Designing a minibinder against BamB

The target is outer membrane protein assembly factor BamB from Chitinibacteraceae, part of the machinery that inserts proteins into the bacterial outer membrane.

Its sequence, which may cover only one domain, is: MRVLRNILLLAALGLTACSSISNIPDPSPLPALSKNSHAKVRWNSSIGNDTQYRFQPAFFGDDVAVVGGNSAVALLDRKTGKAKWQVKLPQPVAGGIGVGTNLVAVGSLKGDVIALDLATGKTLWTAQTSSEVIASPVIERGFVVVRSIDGKVSAYSADKGELKWVYQRPQPALQLRNYAPPVAADGIVYIGQAAGRLTALAVNDGRVLWEAPIALPRGASELERVTDIVSPPVVFADMVCAVAYQGRVACISTQNGSLVWTREVSSWAGLGIDESHVYVTDVKGHIYAFERSTGRSVWKQDKLAYRFVSAPAVLGNQVVVGDLEGYLHYLDPEDGSLVGQQATDGSRIYIAPQSVGSEALVQTRKGSLYLLGAQ

The 71-residue starting binder is: MEVSVDLEKRRLYIKDGDRKFTVPLSPYEEIELILFGKGIPDIIVTPKINENGELEEYEVETRELFRRRRR

Structure prediction before any mutation:
């Protein structure tokens, strides 16, 4: 192996290391606010331990499904945050959580797909896919749809865990380890893929409905470049939008895969969407808003640069992001001004707040879980 | 497979036979890559920040990616 370990690079010429010199920008300081308008914490709870995984809690009716470090899986009462049940799975859970009628689903580092009964938390079935499952399963119309790290998308019957279909396209030799879940709406499953491809599959048989390039080549390059879609696509009405690392944001017609608009932006954190705007967090922690129908630039917020800002979420009449220090930042959706700031447990909020209507779930790296209510 | 890091430019260079890759690195975030080929490595690049908030080095780790054996 020619990986000389990081020590060799640090000690290459020792002197030229300039080990005290940093060419990275510091995180922006917390902005000063004249007024602080933020969501209310309805409750907070915790699940599992500190974790390296990108767990996403989910609402389902009057319940909250959550997975945390140490393979802890729970269903919480949405009103109180108290567990209706909690289990510790023997598998090394690394992806979750999918929730749907009668079940929750998680994935493991061993390729397990595990369905638990929604009412009791008892295992309904276990299935096996070809590689690690680190993205949340999605549950749609009686199917559990799973993407494994090797780029295979597999669908299992929700009731019995029987494999129903598999989709896989050729994968580039080099790609990012991708935590982004499949996204389902109206019997369609959207997959953000390596090489900047957005694919729409019919949920019932895995048939490709269309595929659209999000990251278009900028010329003939002999160097392979990572241009993967590593954040979930977002759907609003008849539009689906995705953003690629080292690429662009694009919005696509859900009906036929026709391009509606694109803009140059590089993101791994991802997008938020509402009726008026598409919001994007770029790789520098800048937040952009584009008019949803046209892609016209509306505003840019750059005061959170290098704070490792999450994808934006819409919460009531505000846009909310998390950062590397567990702060939530609230923006006016019309002009992008910072209108609120709220601390959590001090640990990183990597995953976008998960919002439904006037409420949002926030899960921190340490495993704290907050239910936020819009003002 | 040959892997090297340019700390000042924050870039990872990978050479695997005739294939050559250049990957921009985050100063704060771990980057996890998969290189498909014989003996599929999972390449993890972790930035190490000193107490002054300065990037001190990139730690590079490789491991075999879990795969279920072919049918």
């Amino acid at each position: 192996m020619r990986v000389l370990r990081n020590i060799l690079l640090l000690a290459a010429l020792g002197l030229t290391a300039c080990s005290s010199i940093s060419n990275i920008p510091d995180p922006s300081p917390l902005p000063a606010l004249s007024k602080n308008s933020h969501a209310k914490v309805r409750w907070n709870s915790s699940i599992g331990n500190d974790t390296q995984y990108r767990f996403q809690p989910a609402f389902f009716g009057d319940d909250v499904a959550v997975v945390g470090g140490n393979s802890a899986v729970a269903l919480l009462d949405r009103k109180t945050g108290k567990a209706k049940w909690q289990v510790k799975l023997p598998q090394p859970v690394a992806g979750g959580i999918g929730v749907g009628t009668n079940l929750v689903a998680v994935g493991s580092l061993k390729g397990d797909v595990i369905a638990l009964d929604l009412a009791t938390g008892k295992t309904l079935w276990t299935a096996q896919t070809s590689s690690e499952v680190i993205a949340s399963p999605v549950i749609e119309r009686g199917f559990v749809v799973v993407r494994s790290i090797d780029g295979k998308v597999s669908a299992y019957s929700a009731d019995k865990g029987e494999l129903k279909w598999v989709y896989q396209r050729p994968q580039p030799a080099l790609q990012l380890r991708n935590y982004a879940p499949p996204v389902a709406a109206d019997g369609i499953v959207y997959i953000g893929q390596a090489a900047g491809r957005l694919t729409a599959l019919a949920v019932n048989d895995g048939r490709v409905l269309w595929e659209a390039p999000i990251a278009l080549p900028r010329g003939a390059s002999e160097l392979e470049r990572v241009t993967d879609i590593v954040s979930p696509p977002v759907v609003f009405a008849d539009m689906v939008c995705a953003v690629a690392y080292q690429g662009r944001v694009a919005c696509i017609s859900t009906q036929n895969g026709s391009l509606v608009w694109t803009r140059e932006v590089s993101s791994w954190a991802g997008l938020g969407i509402d009726e008026s705007h598409v919001y994007v967090t770029d790789v520098k922690g800048h937040i952009y808003a584009f008019e949803r129908s046209t892609g016209r630039s509306v505003w840019k917020q750059d005061k959170l640069a290098y704070r490792f800002v999450s994808a934006p979420a819409v919460l009531g009449n505000q846009v909310v992001v998390g950062d590397l220090e567990g702060y939530l930042h609230y923006l006016d959706p019309e002009d992008g001004s910072l209108v609120g700031q709220q601390a959590t447990d001090g640990s990183r909020i990597y995953i976008a707040p998960q919002s439904v209507g006037s409420e949002a779930l926030v899960q921190t790296r340490k495993g704290s879980l907050y239910l936020l209510g819009a003002q | 497979m040959e892997v090297s890091v340019d700390l000042e430019k924050r870039r990872l260079y990978i050479k695997d036979g005739d294939r050559k890759f250049t990957v921009p690195l985050s100063p704060y975030e771990e980057i996890e890559l998969i290189l498909f080929g014989k003996g599929i490595p999972d390449i993890i690049v972790t930035p190490k920040i000193n107490e002054n908030g300065e990037l001190e080095e990139y730690e590079v780790e490789t491991r075999e990616l879990f795969r279920r054996r072919r049918r």

The site centers on target residues Ala173 to Arg177, which form backbone hydrogen bonds with a binder strand and the loop after it. One flank includes the target's Gln128 to Glu132, and another its Ile24, Pro25, Trp268 and Phe308. Every structure and every gain or loss in binding here is computed, and none has been checked by experiment. Each round makes a swap in the incumbent, the best design so far, and is judged against it.

Round 1 is E30P. The binder's Glu30 sits in a loop just before the pairing strand and has no lasting contact with the target. Can a swap there matter?

Result: The variant ranks higher, and E30P is carried forward. Pro30 only grazes the target's Trp268, while the binder shifts and loses contacts at its Glu8 and Leu65. The contacts do not explain the gain, though proline may stiffen the approach to the strand.

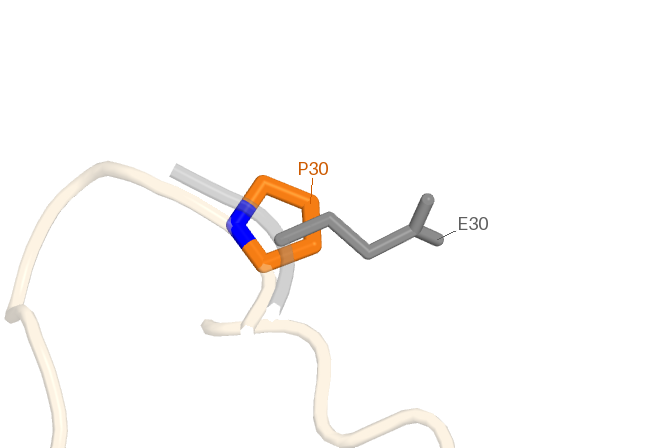
E30P is shown with the old side chain gray and the new one orange; target residues, blue in close-ups, are too distant to appear here. In every panel, a dashed line is a polar contact in that particular model; only those that persist from model to model count as bonds in the text.

Round 2 is F66R. In a binder loop, Phe66 rests against the target's Lys110 and Ser131. What happens when its ring gives way to a positive charge?

Result: It ranks lower. Arg66 finds no stable partner, and the binder moves, pulling its Arg68 off the target's Gln128 and Ser130. A ring probably suits the neighborhood of a lysine better than another positive charge does.

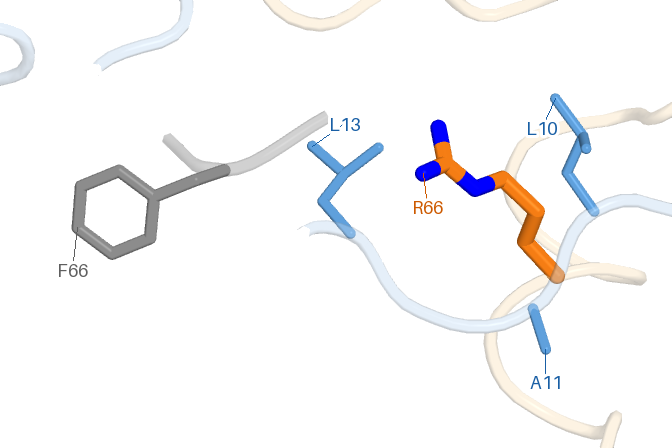
F66R is shown with target residues Leu10, Ala11 and Leu13, the old binder overlaid on the new pose.

Round 3 is P30Y. The binder's Pro30 just brushes the target's Trp268. How does an aromatic side chain fare in its place?

Result: This design ranks far lower. It cannot be placed reliably on the target, so there are no contacts to interpret. Since proline outranks both glutamate and tyrosine, backbone shape may be what counts here.

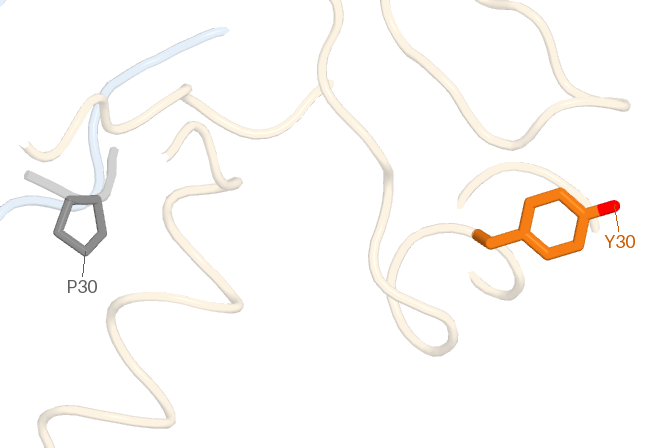
P30Y is shown, with no target residue near enough to draw.

Round 4 is Y28V. The binder's loop residue Tyr28 lies against the target's Ile24, Pro25, Pro27 and Phe308, and hydrogen-bonds to the backbone of that Pro25. What does a small, nonpolar replacement do?

Result: The rank is about the same, and the incumbent stays. Val28 meets the target's Tyr306 in a shifted pose. The binder's Glu29 and Glu32 lose salt bridges, but its Pro30, Ile49 and Leu65 gain packing, which may balance the losses.

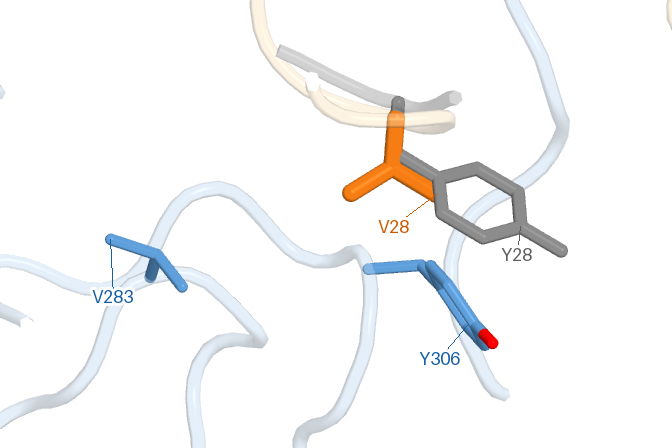
Y28V is shown with target residues Val283 and Tyr306, the old binder overlaid on the new pose.

Round 5 is R68P. Arg68, in the binder's tail, lies along the target's Gln128 and Ser130. It hydrogen-bonds to the target backbone at Lys110 and Thr129, and its own backbone pairs with that of Ser130. Does proline suit this spot?

Result: Proline ranks lower. It keeps the packing against Gln128 and Ser130 but none of the hydrogen bonds. That is the likely cost, since proline has neither a backbone NH nor a side-chain donor.

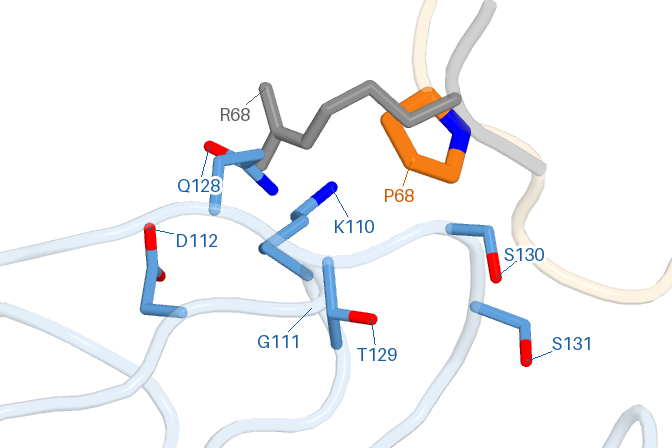
R68P is shown among target residues including Lys110, Gln128, Thr129 and Ser130.

Round 6 is L65K. The binder's loop residue Leu65 makes only glancing contact with the target's Glu132, Ile149 and Arg177. How does lysine fare among these mixed neighbors?

Result: The swap ranks lower. Lys65 does form a salt bridge with the target's Glu132, but the pose changes and the binder's Arg68 loses its hold on the target's Gln128 and Ser130. The new charge pair apparently fails to repay that loss.

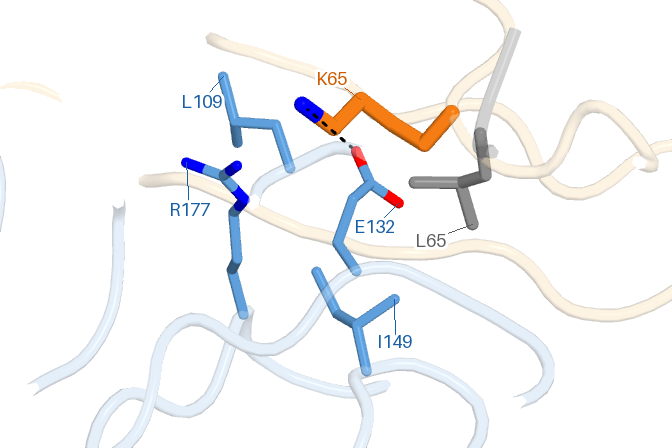
L65K is shown with target residues Leu109, Glu132, Ile149 and Arg177.

Round 7 is Y28Q. The binder's Tyr28 still contacts the target's Ile24, Pro25, Pro27 and Phe308. What if the replacement is flexible and polar?

Result: Glutamine ranks lower. The binder shifts, and Gln28 retains only the target's Phe308. Valine came with new packing elsewhere and glutamine brings none, which suggests that this patch prefers a side chain with substantial nonpolar surface.

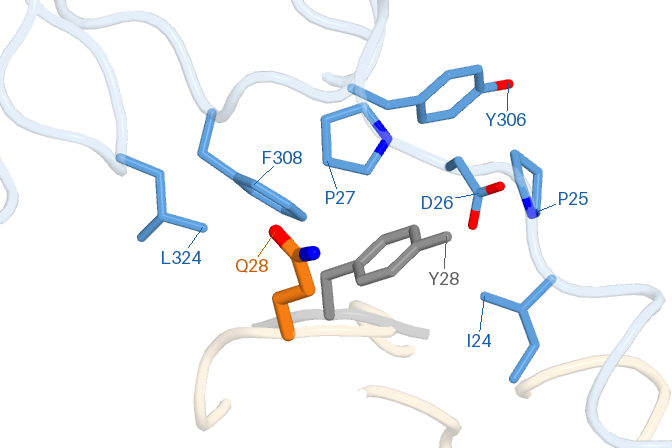
Y28Q is shown among target residues including Ile24, Pro25, Pro27 and Phe308.

Round 8 is R68L. The binder's Arg68 offers packing to the target's Gln128 and Ser130, and hydrogen bonds to the nearby target backbone. What follows with leucine, which keeps a backbone NH but has no polar tip?

Result: The variant ranks lower. Leu68 settles against the target's Ser131 without hydrogen bonds, and contacts rearrange as far away as the target's Ile24. Together with the proline swap, this points to arginine's hydrogen bonding as the useful feature.

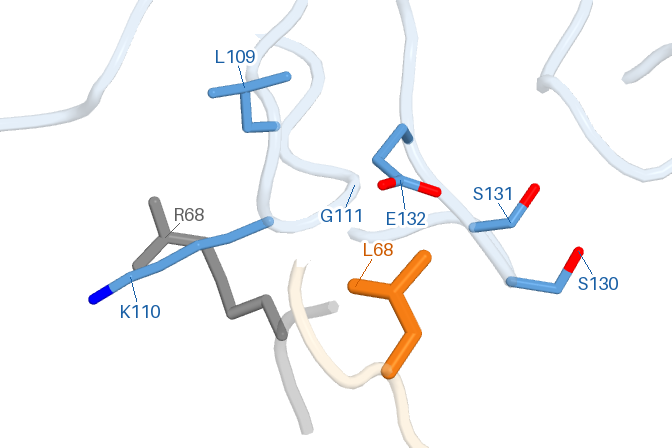
R68L is shown with target residues including Lys110, Ser130 and Ser131, the old binder overlaid on the new pose.

Round 9 is R67E. Arg67, also in the binder's tail, only skims the target's Ser130. Does reversing its charge make a difference?

Result: The reversal ranks lower. Glu67 has no persistent contact. In the altered pose, the binder's Tyr28 loses its hydrogen bond to the target's Pro25, and the binder's Phe36 leaves the target's Gln171. The local contacts offer no clear explanation.

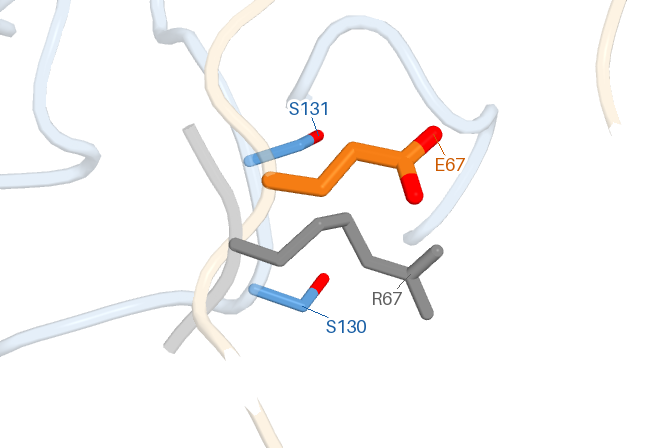
R67E is shown with target residues Ser130 and Ser131.

Round 10 is R63E. On a binder strand, Arg63 forms a salt bridge with the target's Glu132 but also sits near the target's positive Arg177. Which charge does this position prefer?

Result: Glutamate ranks lower than arginine. Glu63 engages neither residue, and the binder shifts, losing some packing on the target's Ala173 and Lys110. The bridge to Glu132 seems to outweigh any repulsion from Arg177.

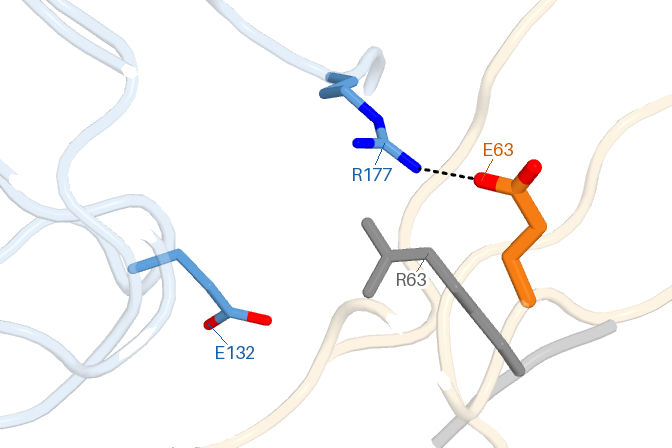
R63E is shown with target residues Glu132 and Arg177.

Round 11 is E29M. The binder's loop residue Glu29 leans on the target's Phe308 and forms a salt bridge with its Arg348. What comes of exchanging charge for nonpolar surface?

Result: The ranking is essentially unchanged, so the swap is not kept. Met29 gives up the bridge and lies against the target's Trp268 and Phe308 as the pose adjusts. The added packing plausibly offsets the lost charge pair.

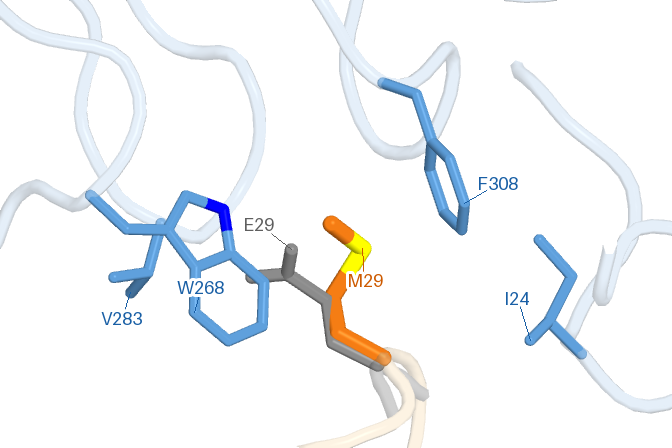
E29M is shown with target residues Ile24, Trp268, Val283 and Phe308, the old binder overlaid on the new pose.

Round 12 is R70L. Near the end of the binder's tail, Arg70 has no regular partner on the target. What does leucine do there?

Result: It ranks about level with the incumbent, which remains in place. Leu70 reaches the target's Thr129 and Ser130, and the binder's Phe66 gains backbone hydrogen bonds, while its Pro24 leaves the target's Gln246. Contacts near a mobile chain end may simply be worth little.

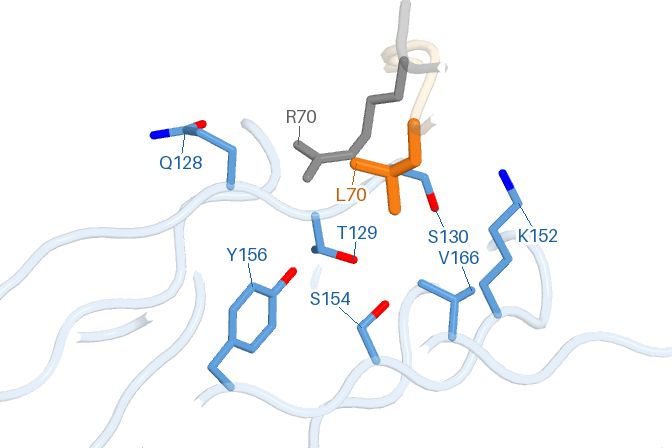
R70L is shown among target residues including Gln128, Thr129 and Ser130.

Round 13 is F36L. Just past the pairing strand, the binder's Phe36 nestles against the target's Asp150, Gln171, Ala173 and Gln175, with a backbone hydrogen bond to Ala173. How does a smaller, branched hydrophobe compare?

Result: Leucine ranks far higher, and F36L joins E30P in the incumbent. Leu36 keeps the hydrogen bond and all the packing except that on Gln175, which the binder's Ile34 takes up. In the new pose the binder's Leu65 meets the target's Glu132, although the binder's Pro24 and Tyr28 lose contacts. Leucine may fit this spot more easily than a rigid ring, letting the strand seat better.

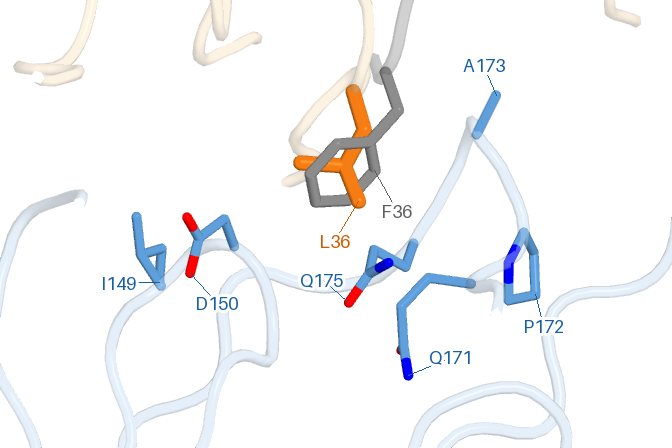
F36L is shown among target residues including Asp150, Gln171, Ala173 and Gln175.

Round 14 is F21V. From another binder strand, Phe21 covers the target's Ala173, Leu174 and Glu224. What happens when this ring becomes valine, a residue well suited to strands?

Result: The design ranks far lower, and no dependable placement on the target emerges. Valine is probably too short to span that surface, though there is no reliable structure to support the idea.

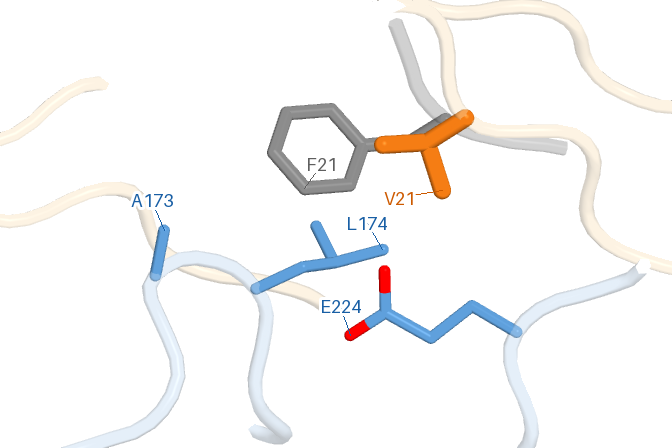
F21V is shown with target residues Ala173, Leu174 and Glu224.

Round 15 is L36A. The binder's Leu36 touches the target's Asp150, Gln171 and Ala173. What does trimming it further do?

Result: Alanine ranks far lower. Ala36 keeps the backbone bond and packing with Ala173 but no longer reaches Asp150 or Gln171, and contacts gained elsewhere as the binder moves do not compensate. The position appears to want an intermediate size, with leucine ahead of both phenylalanine and alanine.

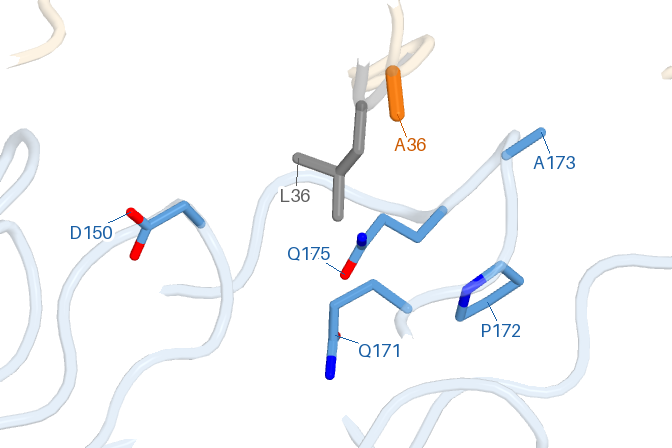
L36A is shown with target residues Asp150, Gln171, Pro172, Ala173 and Gln175.

Round 16 is I31N. On the binder's pairing strand, Ile31 sits against the target's Leu176 and Trp268. How does a polar side chain of roughly similar size fare?

Result: This variant ranks far lower. Asn31 holds no consistent contact, the pose changes, and the binder's Ile34 loses its packing on the target's Gln175. An amide is likely a poor match for this greasy patch, and asparagine also favors strands less than isoleucine does.

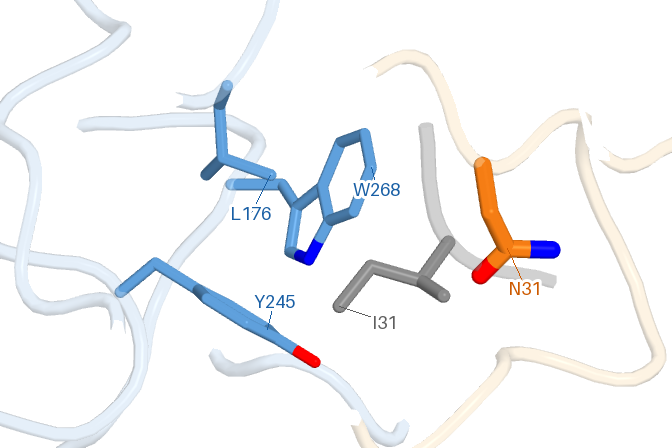
I31N is shown with target residues Leu176, Tyr245 and Trp268.

The best design overall carries E30P and F36L. It ranks far higher than the start, and its interface is predicted with confidence.

Its sequence is: MEVSVDLEKRRLYIKDGDRKFTVPLSPYEPIELILLGKGIPDIIVTPKINENGELEEYEVETRELFRRRRR

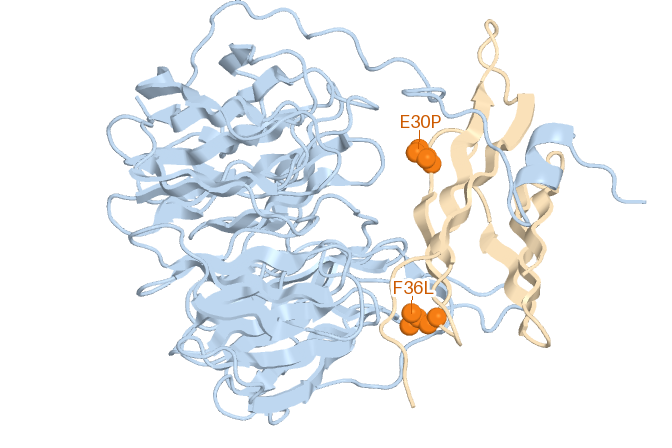
The whole final complex is shown with the target pale blue, the binder pale orange and the side chains that differ from the start as orange spheres.

So what does this target want from a binder? The predictions favor a strand and adjoining loop that pair with the target backbone at Ala173, Gln175 and Arg177, supported by nonpolar side chains of suitable size. On the binder, that means a hydrophobe such as Ile31 against the target's Leu176 and Trp268, a large ring at position 21 over the target's Leu174, and a medium-sized leucine at position 36. Proline is favored at binder position 30, perhaps for its shape.

Around that core, the predictions favor the binder's Arg63 facing the target's Glu132, and the binder's Arg68 hydrogen-bonding to the target backbone around Ser130. Binder positions 28, 29 and 70 tolerate the nonpolar swaps tried, without gain. The predictions argue against small side chains at binder positions 21 and 36, polar amides at 28 and 31, tyrosine at 30, positive charge at 65 and 66, negative charge at 63 and 67, and giving up the hydrogen bonds at 68.